# Mutating a nanobody against a DUF2237 domain-containing protein

Target, a DUF2237 domain-containing protein: MSPKNVLGTELKSCSCSPMTGWYRDGSCRTDISDQGMHTVCAVITEQFLSYSKAQGNDLSTPQIGFPGLKKGDHWCLCAPRWKEAFEDGMAPLIDLEATDESTLKLIDMDVLKKFSHNR

Starting nanobody, numbered sequentially along its chain: QVQLVESGGGLVQPRGSLRLSCAASGFTFNLYVMSWYRQAPGKEREMVSTIIVPDGGTNYSDSVKGRFTISRDNAKNTVYLHMNSLKPEDTAVYYCNALKGSIDPWGQGTQVTVSS

Predicted complex (target, then binder):
Amino acid sequence: MSPKNVLGTELKSCSCSPMTGWYRDGSCRTDISDQGMHTVCAVITEQFLSYSKAQGNDLSTPQIGFPGLKKGDHWCLCAPRWKEAFEDGMAPLIDLEATDESTLKLIDMDVLKKFSHNR
Amino acid sequence: QVQLVESGGGLVQPRGSLRLSCAASGFTFNLYVMSWYRQAPGKEREMVSTIIVPDGGTNYSDSVKGRFTISRDNAKNTVYLHMNSLKPEDTAVYYCNALKGSIDPWGQGTQVTVSS
């Protein structure tokens, strides 16, 4: 079956520049091997990057196999990390069409709709 | 206690403009996602716009996109809705909402009436 997004439609690509996703294929699709649930297609902000670094998840510093993120990048974030940021008031907007349906296991649809990024 | 108080509603002609304000007190304003909702008679309450942080972004429903602008002033603990090119279909009670975790307070609403 084709992956579905949180809207119940076909999962769209999140970003190929930077190339994101658990499989680095631009998609926030997931399976049992993706224990981090890299399912949330987020639109990165400087505030979120600073927050995430302070929480022990530095997404701003380039490393081997990871380009380092900057404001405006789209990236498949771990759903638990997005939820943590949401609870602290630091969560970025989400491209709902590119966010895997499994995200609904952790985050209510009413919350996700408030964070909808306008494509 | 957490309070949200809307103001700036009123009667306006089509194609007119209004600015709604929502003054917040009793919480750390800059940590909350701020939204405007509206409810027209006989209809369900619908989301109009959300603002997350000063530079983090905004969203708009399709019905208001390009006509309405949401903004926030964290120093004044206030969120605004600038409404331009108003239509009779925009007639509703407009509600301010704040959200952080399980905390989800609402204002009492302000009436906007766009008469032909």
């Amino acid at each position: 079956m084709s992956p579905k997004n949180v809207l119940g439609t076909e999962l769209k690509s999140c970003s190929c520049s930077p190339m994101t996703g658990w499989y680095r294929d631009g998609s926030c699709r997931t399976d049992i091997s993706d224990q981090g649930m890299h399912t949330v297609c987020a639109v990165i902000t400087e505030q979120f990057l600073s927050y995430s670094k302070a929480q022990g998840n530095d997404l701003s510093t380039p490393q081997i196999g990871f380009p380092g993120l900057k404001k405006g990048d789209h990236w498949c974030l771990c759903a638990p990390r997005w939820k943590e940021a949401f609870e602290d008031g630091m969560a970025p907007l989400i491209d709902l069409e590119a966010t895997d349906e499994s995200t609904l296991k952790l985050i209510d649809m009413d919350v996700l709709k408030k964070f909808s990024h306008n494509r | 206690q957490v309070q949200l108080v809307e103001s700036g509603g009123g009667l306006v002609q089509p194609r007119g403009s209004l600015r709604l304000s929502c003054a917040a007190s009793g919480f750390t304003f800059n940590l909350y996602v701020m939204s405007w909702y509206r409810q027209a008679p006989g209809k369900e309450r619908e989301m109009v716009s959300t603002i997350i942080v000063p530079d983090g972004g905004t969203n708009y429903s399709d019905s208001v996109k390009g006509r309405f602008t949401i903004s926030r002033d964290n120093a004044k603990n206030t969120v605004y809705l600038h409404m331009n090119s108003l239509k009779p279909e925009d007639t509703a009670v407009y509600y301010c909402n704040a959200l952080k975790g399980s905390i989800d307070p609402w204002g009492q609403g302000t009436q906007v009436t766009v008469s032909s």

All structures and binding effects described here were predicted by computation, and none was measured.

## CDR2 and its neighbours

The first mutant carried isoleucine in place of Pro54 in the nanobody's CDR2, and the modelled interface deteriorated sharply against the baseline, the starting design. Pro54 had only grazed the target's Gln47, yet the mutant could not be placed reliably on the target. Proline restricts the backbone, so it may have mattered for loop shape.

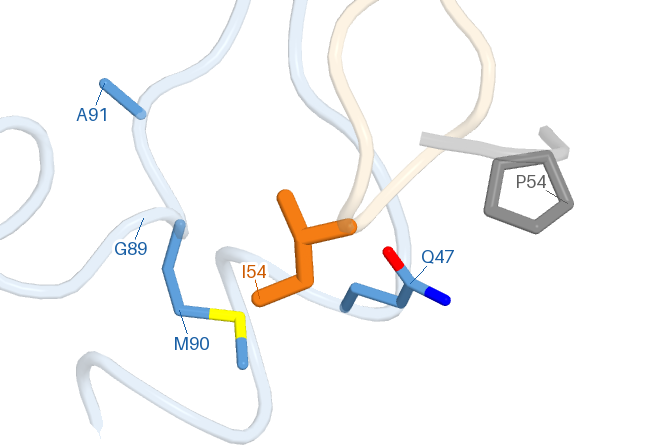
Isoleucine (orange) in place of Pro54 (gray), overlaid on the baseline pose near target Gln47, Gly89 and Met90 (blue). Dashes in these pictures mark polar contacts in a single prediction; the text goes by what most predictions agree on, which may be fewer bonds.

Valine in place of Thr50 (CDR2), together with proline in place of Leu99 (CDR3), gave a large predicted loss. Both original residues had rested against target Lys114, and Leu99 also against target Phe86. Valine removes a hydroxyl, while proline shortens a hydrophobic side chain and constrains the backbone. Either could explain why no dependable pose emerged.

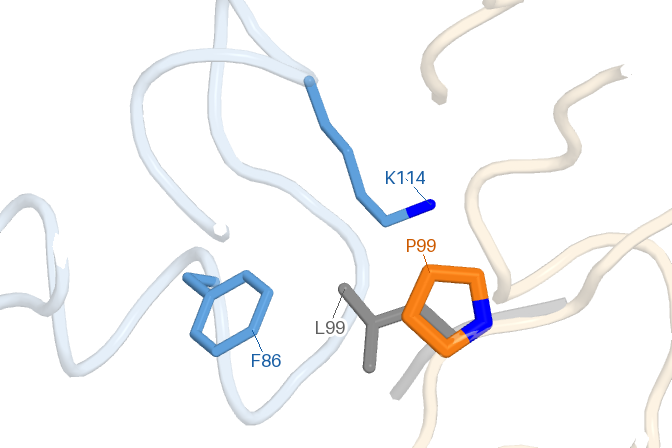
Proline in place of Leu99, overlaid on the baseline pose beside target Phe86 and Lys114.

With tyrosine in place of both Leu31 (CDR1) and Asp55 (CDR2), predicted binding was greatly reduced. Leu31 had brushed target Gly89 and Met90, and Asp55 target Gln47 and Lys71. The rings may have been too bulky for these edges, but the mutant's placement was too uncertain to tell.

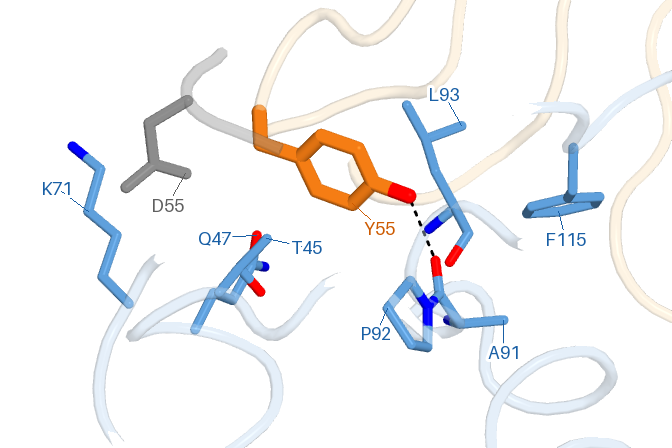
Tyrosine in place of Asp55, near target Thr45, Gln47 and Lys71.

Alanine in place of Asn59 in CDR2 was predicted to destabilize the complex severely. Asn59 had hydrogen-bonded to the backbone of target Lys114 and Ser116 and lain against Ser116. A methyl side chain cannot make such bonds, which probably explains why no clear binding mode remained.

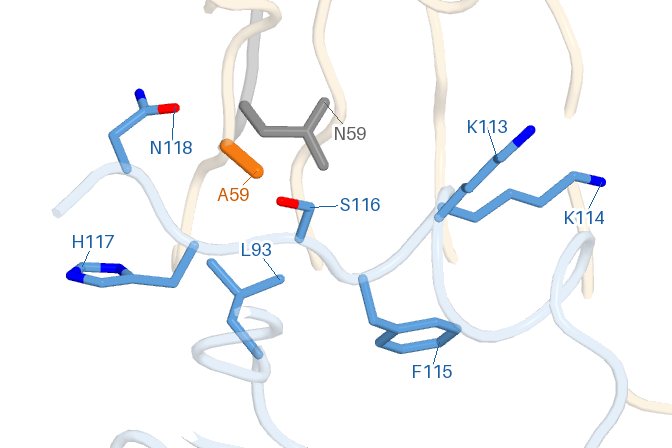
Alanine in place of Asn59, beside target Lys114, Phe115 and Ser116.

Serine in place of Pro54 made the modelled interaction much weaker. The light touch on target Gln47 gave way to an unresolved pose. A small polar residue had now fared as poorly as a larger hydrophobic one, suggesting that the proline ring itself was important.

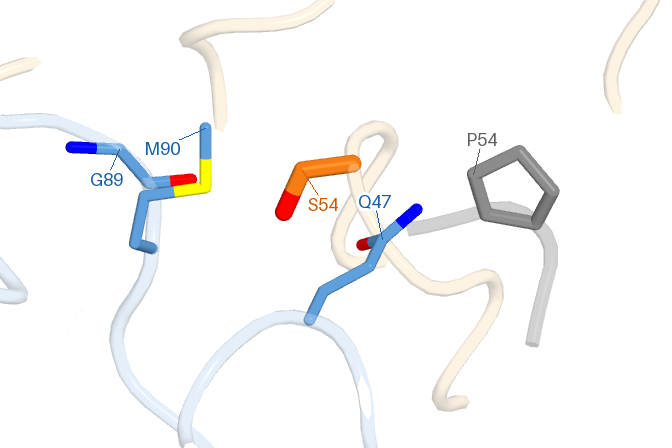
Serine in place of Pro54, overlaid on the baseline pose near target Gln47, Gly89 and Met90.

A mutant with isoleucine in place of Val53 in CDR2 showed a large predicted loss. Val53 had made only glancing contact with target Gln47 and Gly89, and the mutant found no convincing position. Such faint contacts do not explain so large an effect from one added carbon.

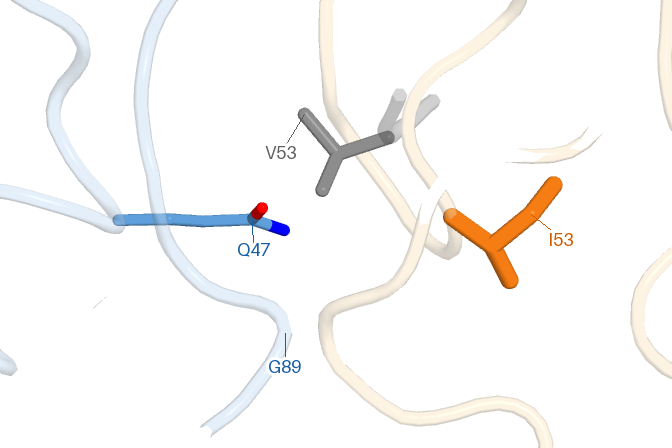
Isoleucine in place of Val53, overlaid on the baseline pose near target Gln47 and Gly89.

With asparagine in place of Asp55, the modelled interface deteriorated badly. The mutation kept the side chain's size but removed a negative charge that had sat loosely by target Gln47 and Lys71. The mutant's pose was uncertain, and those marginal contacts did not establish charge as the cause.

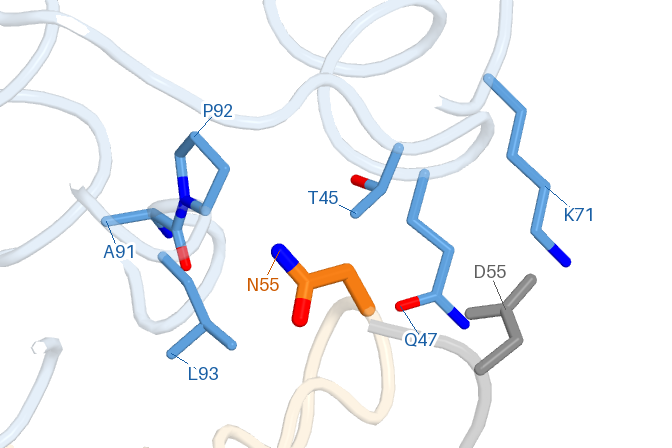
Asparagine in place of Asp55, overlaid on the baseline pose near target Thr45, Gln47 and Lys71.

Tyrosine in place of Asp55, combined with aspartate in place of Asn59, greatly reduced predicted binding and left no trustworthy pose. Aspartate has asparagine's shape but cannot donate hydrogen bonds, so it might not sustain the links to the backbone of target Lys114 and Ser116. Its effect could not be separated from that of the tyrosine near target Gln47 and Lys71.

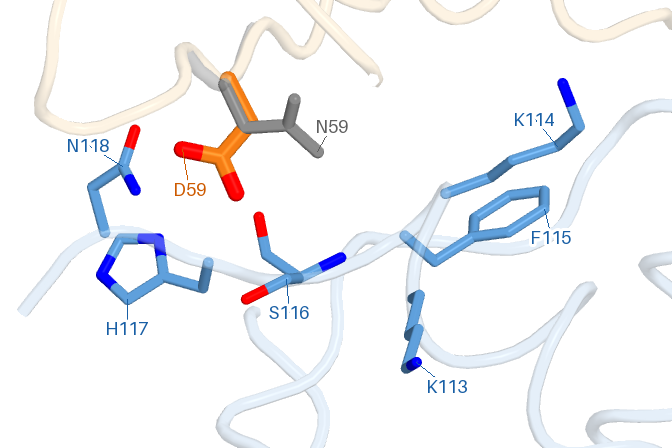
Aspartate in place of Asn59, overlaid on the baseline pose beside target Lys114, Phe115 and Ser116.

## Around the target's Leu93, Lys114 and Phe115

Tryptophan in place of Val33 in CDR1 was predicted to destabilize the complex strongly. Valine had made a compact hydrophobic contact with target Phe115, whereas the mutant could not be docked with any certainty. The much larger indole probably did not fit that space.

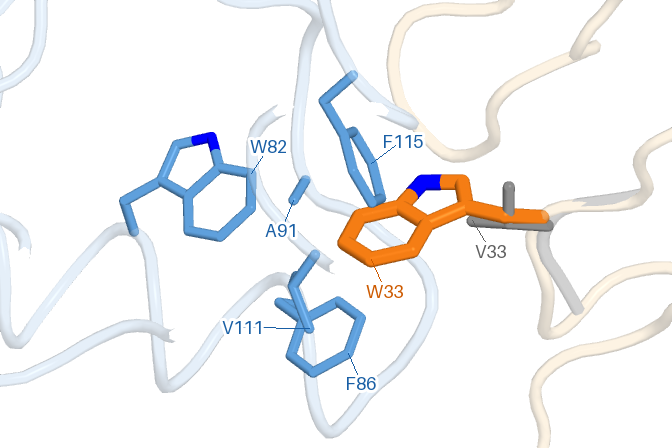
Tryptophan in place of Val33, overlaid on the baseline pose near target Phe86, Ala91 and Phe115.

Tyrosine in place of Gly57 in CDR2 brought a large predicted loss. Glycine had just reached target Leu93. An aromatic ring might have extended that contact, but no reliable complex was obtained, perhaps because the loop needed glycine's small size or backbone freedom here.

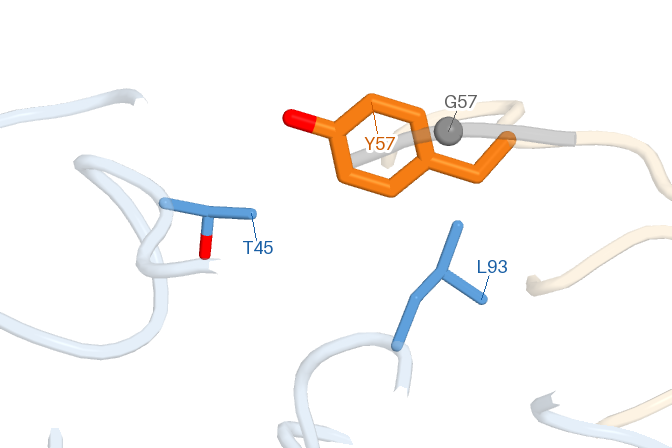
Tyrosine in place of Gly57, near target Thr45 and Leu93.

The modelled interaction became far weaker with threonine in place of Gly56 (CDR2) and phenylalanine in place of Leu99. Gly56 had no lasting contact with the target, while Leu99 had fitted against target Phe86 and Lys114. A flat, larger ring may have suited that spot poorly, though with two mutations and no settled pose the cause stayed open.

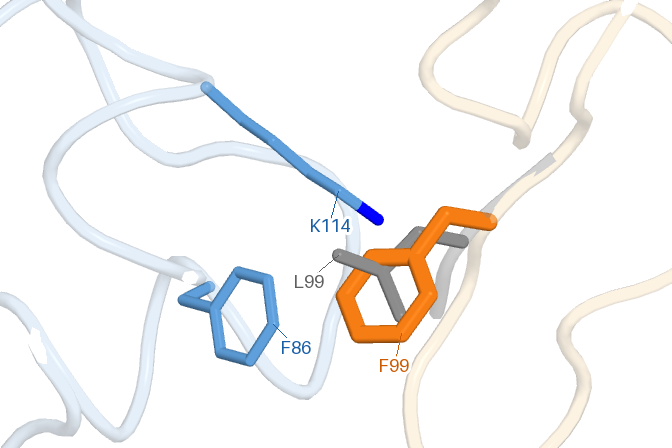
Phenylalanine in place of Leu99, beside target Phe86 and Lys114.

Glutamate in place of Thr50, paired with tyrosine in place of Lys100 (CDR3), sharply reduced predicted binding. Thr50 had lain against target Lys114, and Lys100 had skimmed the target's acidic Glu87 and Asp88. Glutamate could in principle pair with Lys114, but no credible pose showed this. Its extra length and charge, or the loss of the nanobody's lysine, may have been responsible.

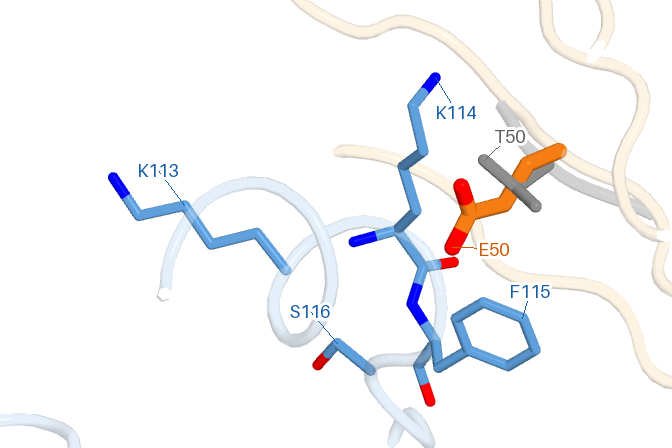
Glutamate in place of Thr50, overlaid on the baseline pose near target Lys113, Lys114 and Phe115.

With tyrosine in place of Gly56 as the only mutation, the modelled interface deteriorated severely. Glycine had no persistent target contact to lose, so contacts do not explain why the mutant's placement became uncertain. A bulky ring may have disturbed the CDR2 turn.

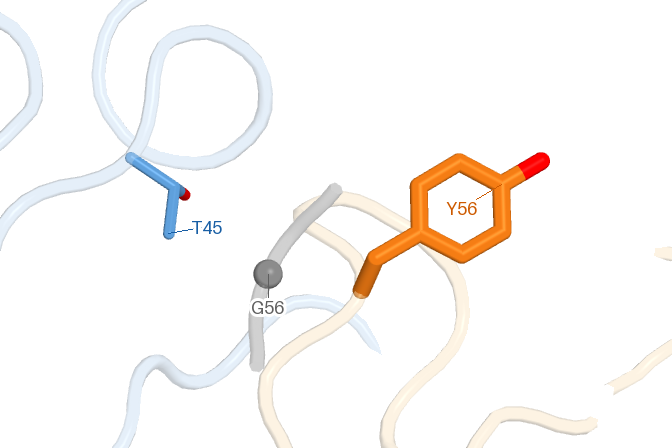
Tyrosine in place of Gly56, overlaid on the baseline pose near target Thr45.

Proline in place of Val33 and serine in place of Thr58 (CDR2) together produced a large predicted loss, without a well-defined pose. Val33 had leaned on target Phe115, and Thr58 had lightly touched target Leu93 and Asn118. Proline could have distorted the backbone at the Phe115 contact, but the serine may also have contributed.

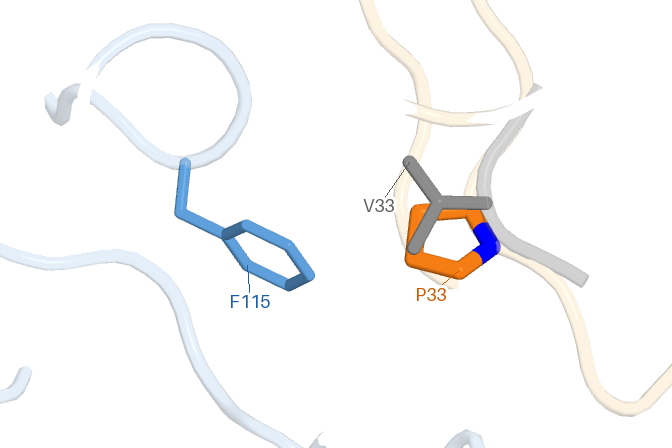
Proline in place of Val33, overlaid on the baseline pose beside target Phe115.

Isoleucine in place of Leu99 greatly reduced predicted binding. Leucine's contacts with target Phe86 and Lys114 had no dependable counterpart in the mutant. The two residues are isomers that branch at different carbons, so this site seemed to require a particular shape as well as hydrophobicity. That reading also fitted the proline and phenylalanine mutants.

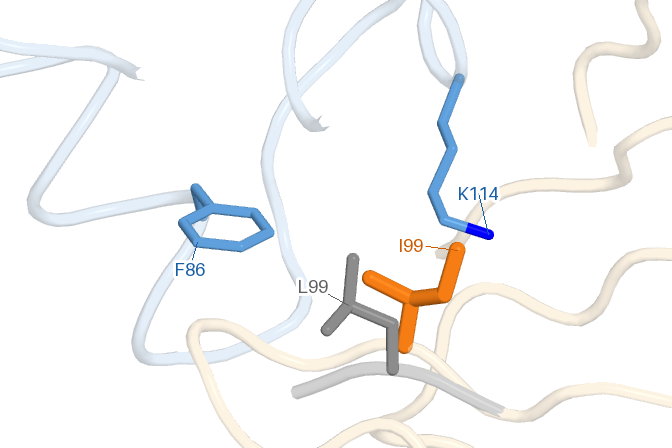
Isoleucine in place of Leu99, overlaid on the baseline pose beside target Phe86 and Lys114.

## The rim of the interface

With serine in place of Asp55 and asparagine in place of Gly56, the modelled interface improved. Ser55 settled against target Thr45, replacing aspartate's faint contacts with target Gln47 and Lys71. Asn56, like glycine, made no lasting contact. Charge removal alone was an unlikely explanation, given the result with asparagine at position 55. Serine's smaller size may have allowed a closer fit, and asparagine tolerates many of the turn conformations that glycine adopts. Neither mutation was tested alone, and both were carried into the new baseline.

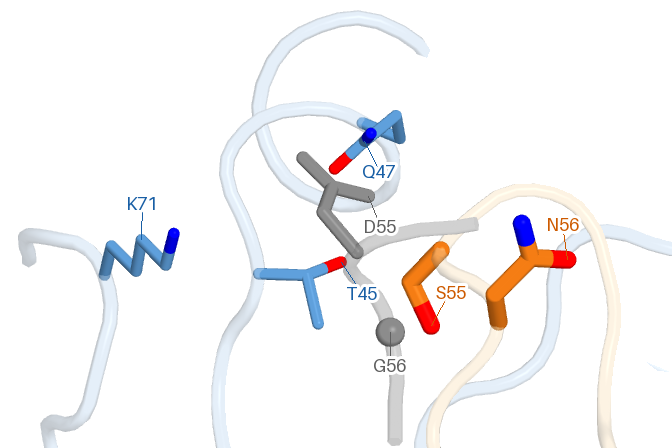
Serine in place of Asp55 and asparagine in place of Gly56, near target Thr45, Gln47 and Lys71.

Asparagine in place of Asp104 in CDR3 gave a predicted gain over that baseline. Neither residue touched the target consistently, so contacts do not explain the result. Removing a negative charge may have acted indirectly, through loop conformation or overall electrostatics. Asn104 joined the baseline.

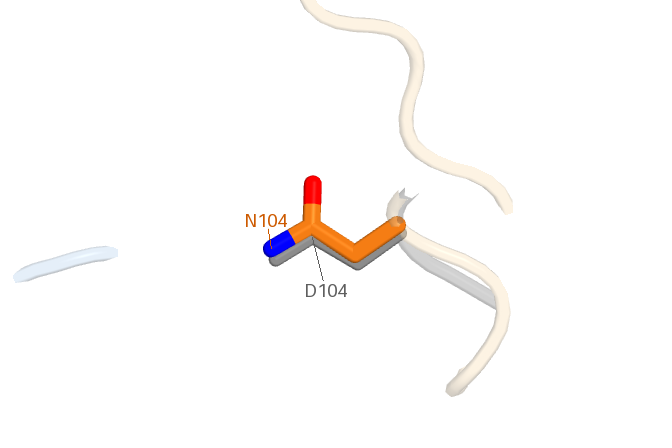
Asparagine in place of Asp104, with no target residue close enough to be shown.

Asparagine in place of Leu31, along with isoleucine in place of Val53, made the modelled interaction much weaker. Leu31 had no regular target contact in this baseline, and Asn31 gained one with target Asp88. However, Val53 had by now sat firmly against target Gly89, which Ile53 only grazed. The nanobody's Met47 also lost its contact with target Lys113, and its Ile52 those with target Pro92 and Leu93. One new peripheral contact apparently could not offset these losses. Isoleucine was the likelier cause, having already produced a large predicted loss alone, and neither mutation was kept.

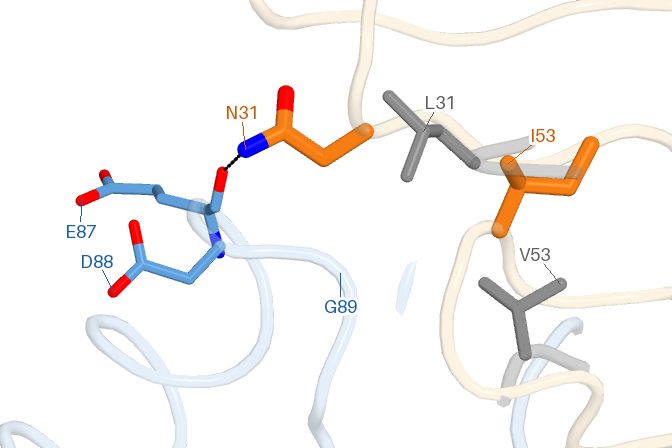
Asparagine in place of Leu31 and isoleucine in place of Val53, near target Glu87, Asp88 and Gly89.

## What the target asks of a binder

The best design carried Ser55, Asn56 and Asn104. Its predicted binding was greatly improved over the start, and its interface was modelled with moderate confidence.

Final sequence: QVQLVESGGGLVQPRGSLRLSCAASGFTFNLYVMSWYRQAPGKEREMVSTIIVPSNGTNYSDSVKGRFTISRDNAKNTVYLHMNSLKPEDTAVYYCNALKGSINPWGQGTQVTVSS

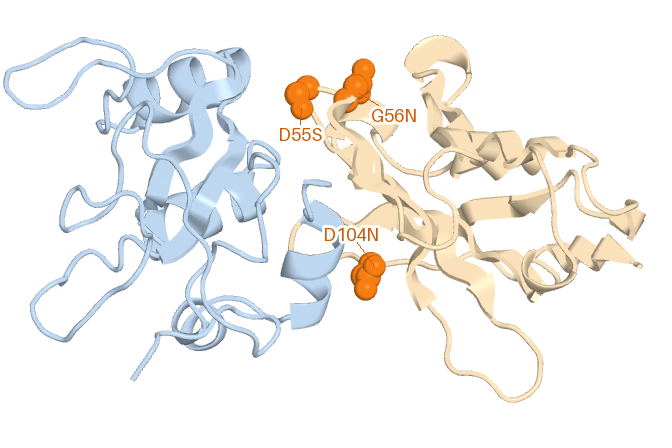
The whole final complex, with the target in pale blue, the nanobody in pale orange and the side chains that differ from the start as orange spheres.

The predictions favor a binder that surrounds the target's helical Lys114 with neutral polar groups and closely fitting side chains. In the final model, the nanobody's Ser35, Tyr37 and Asn97 hydrogen-bonded to this lysine, while its Met47, Thr50 and Leu99 lay against it. Position 59 was best served by asparagine, whose amide bonded to the backbone of target Lys114 and Ser116. The backbone of the nanobody's Tyr60 added a bond to target Asn118.

For the hydrophobic contacts, the predictions favor aliphatic side chains of the right shape: Val33 against target Phe115, Leu99 against target Phe86, and Ile52 across target Pro92, Leu93 and Phe115. Along CDR2 they favor compact residues, with Val53 at target Gly89, Pro54 at target Gln47 and Met90, and Ser55, accompanied by Asn56, at target Thr45. Away from direct contact, they prefer asparagine to aspartate at position 104.

The predictions argue against replacing Pro54, stripping the amide from Asn59, or putting isoleucine at nanobody position 53 or 99, however conservative that looks. They also disfavor added bulk: every mutant that introduced an aromatic ring, alone or with another mutation, showed a large predicted loss.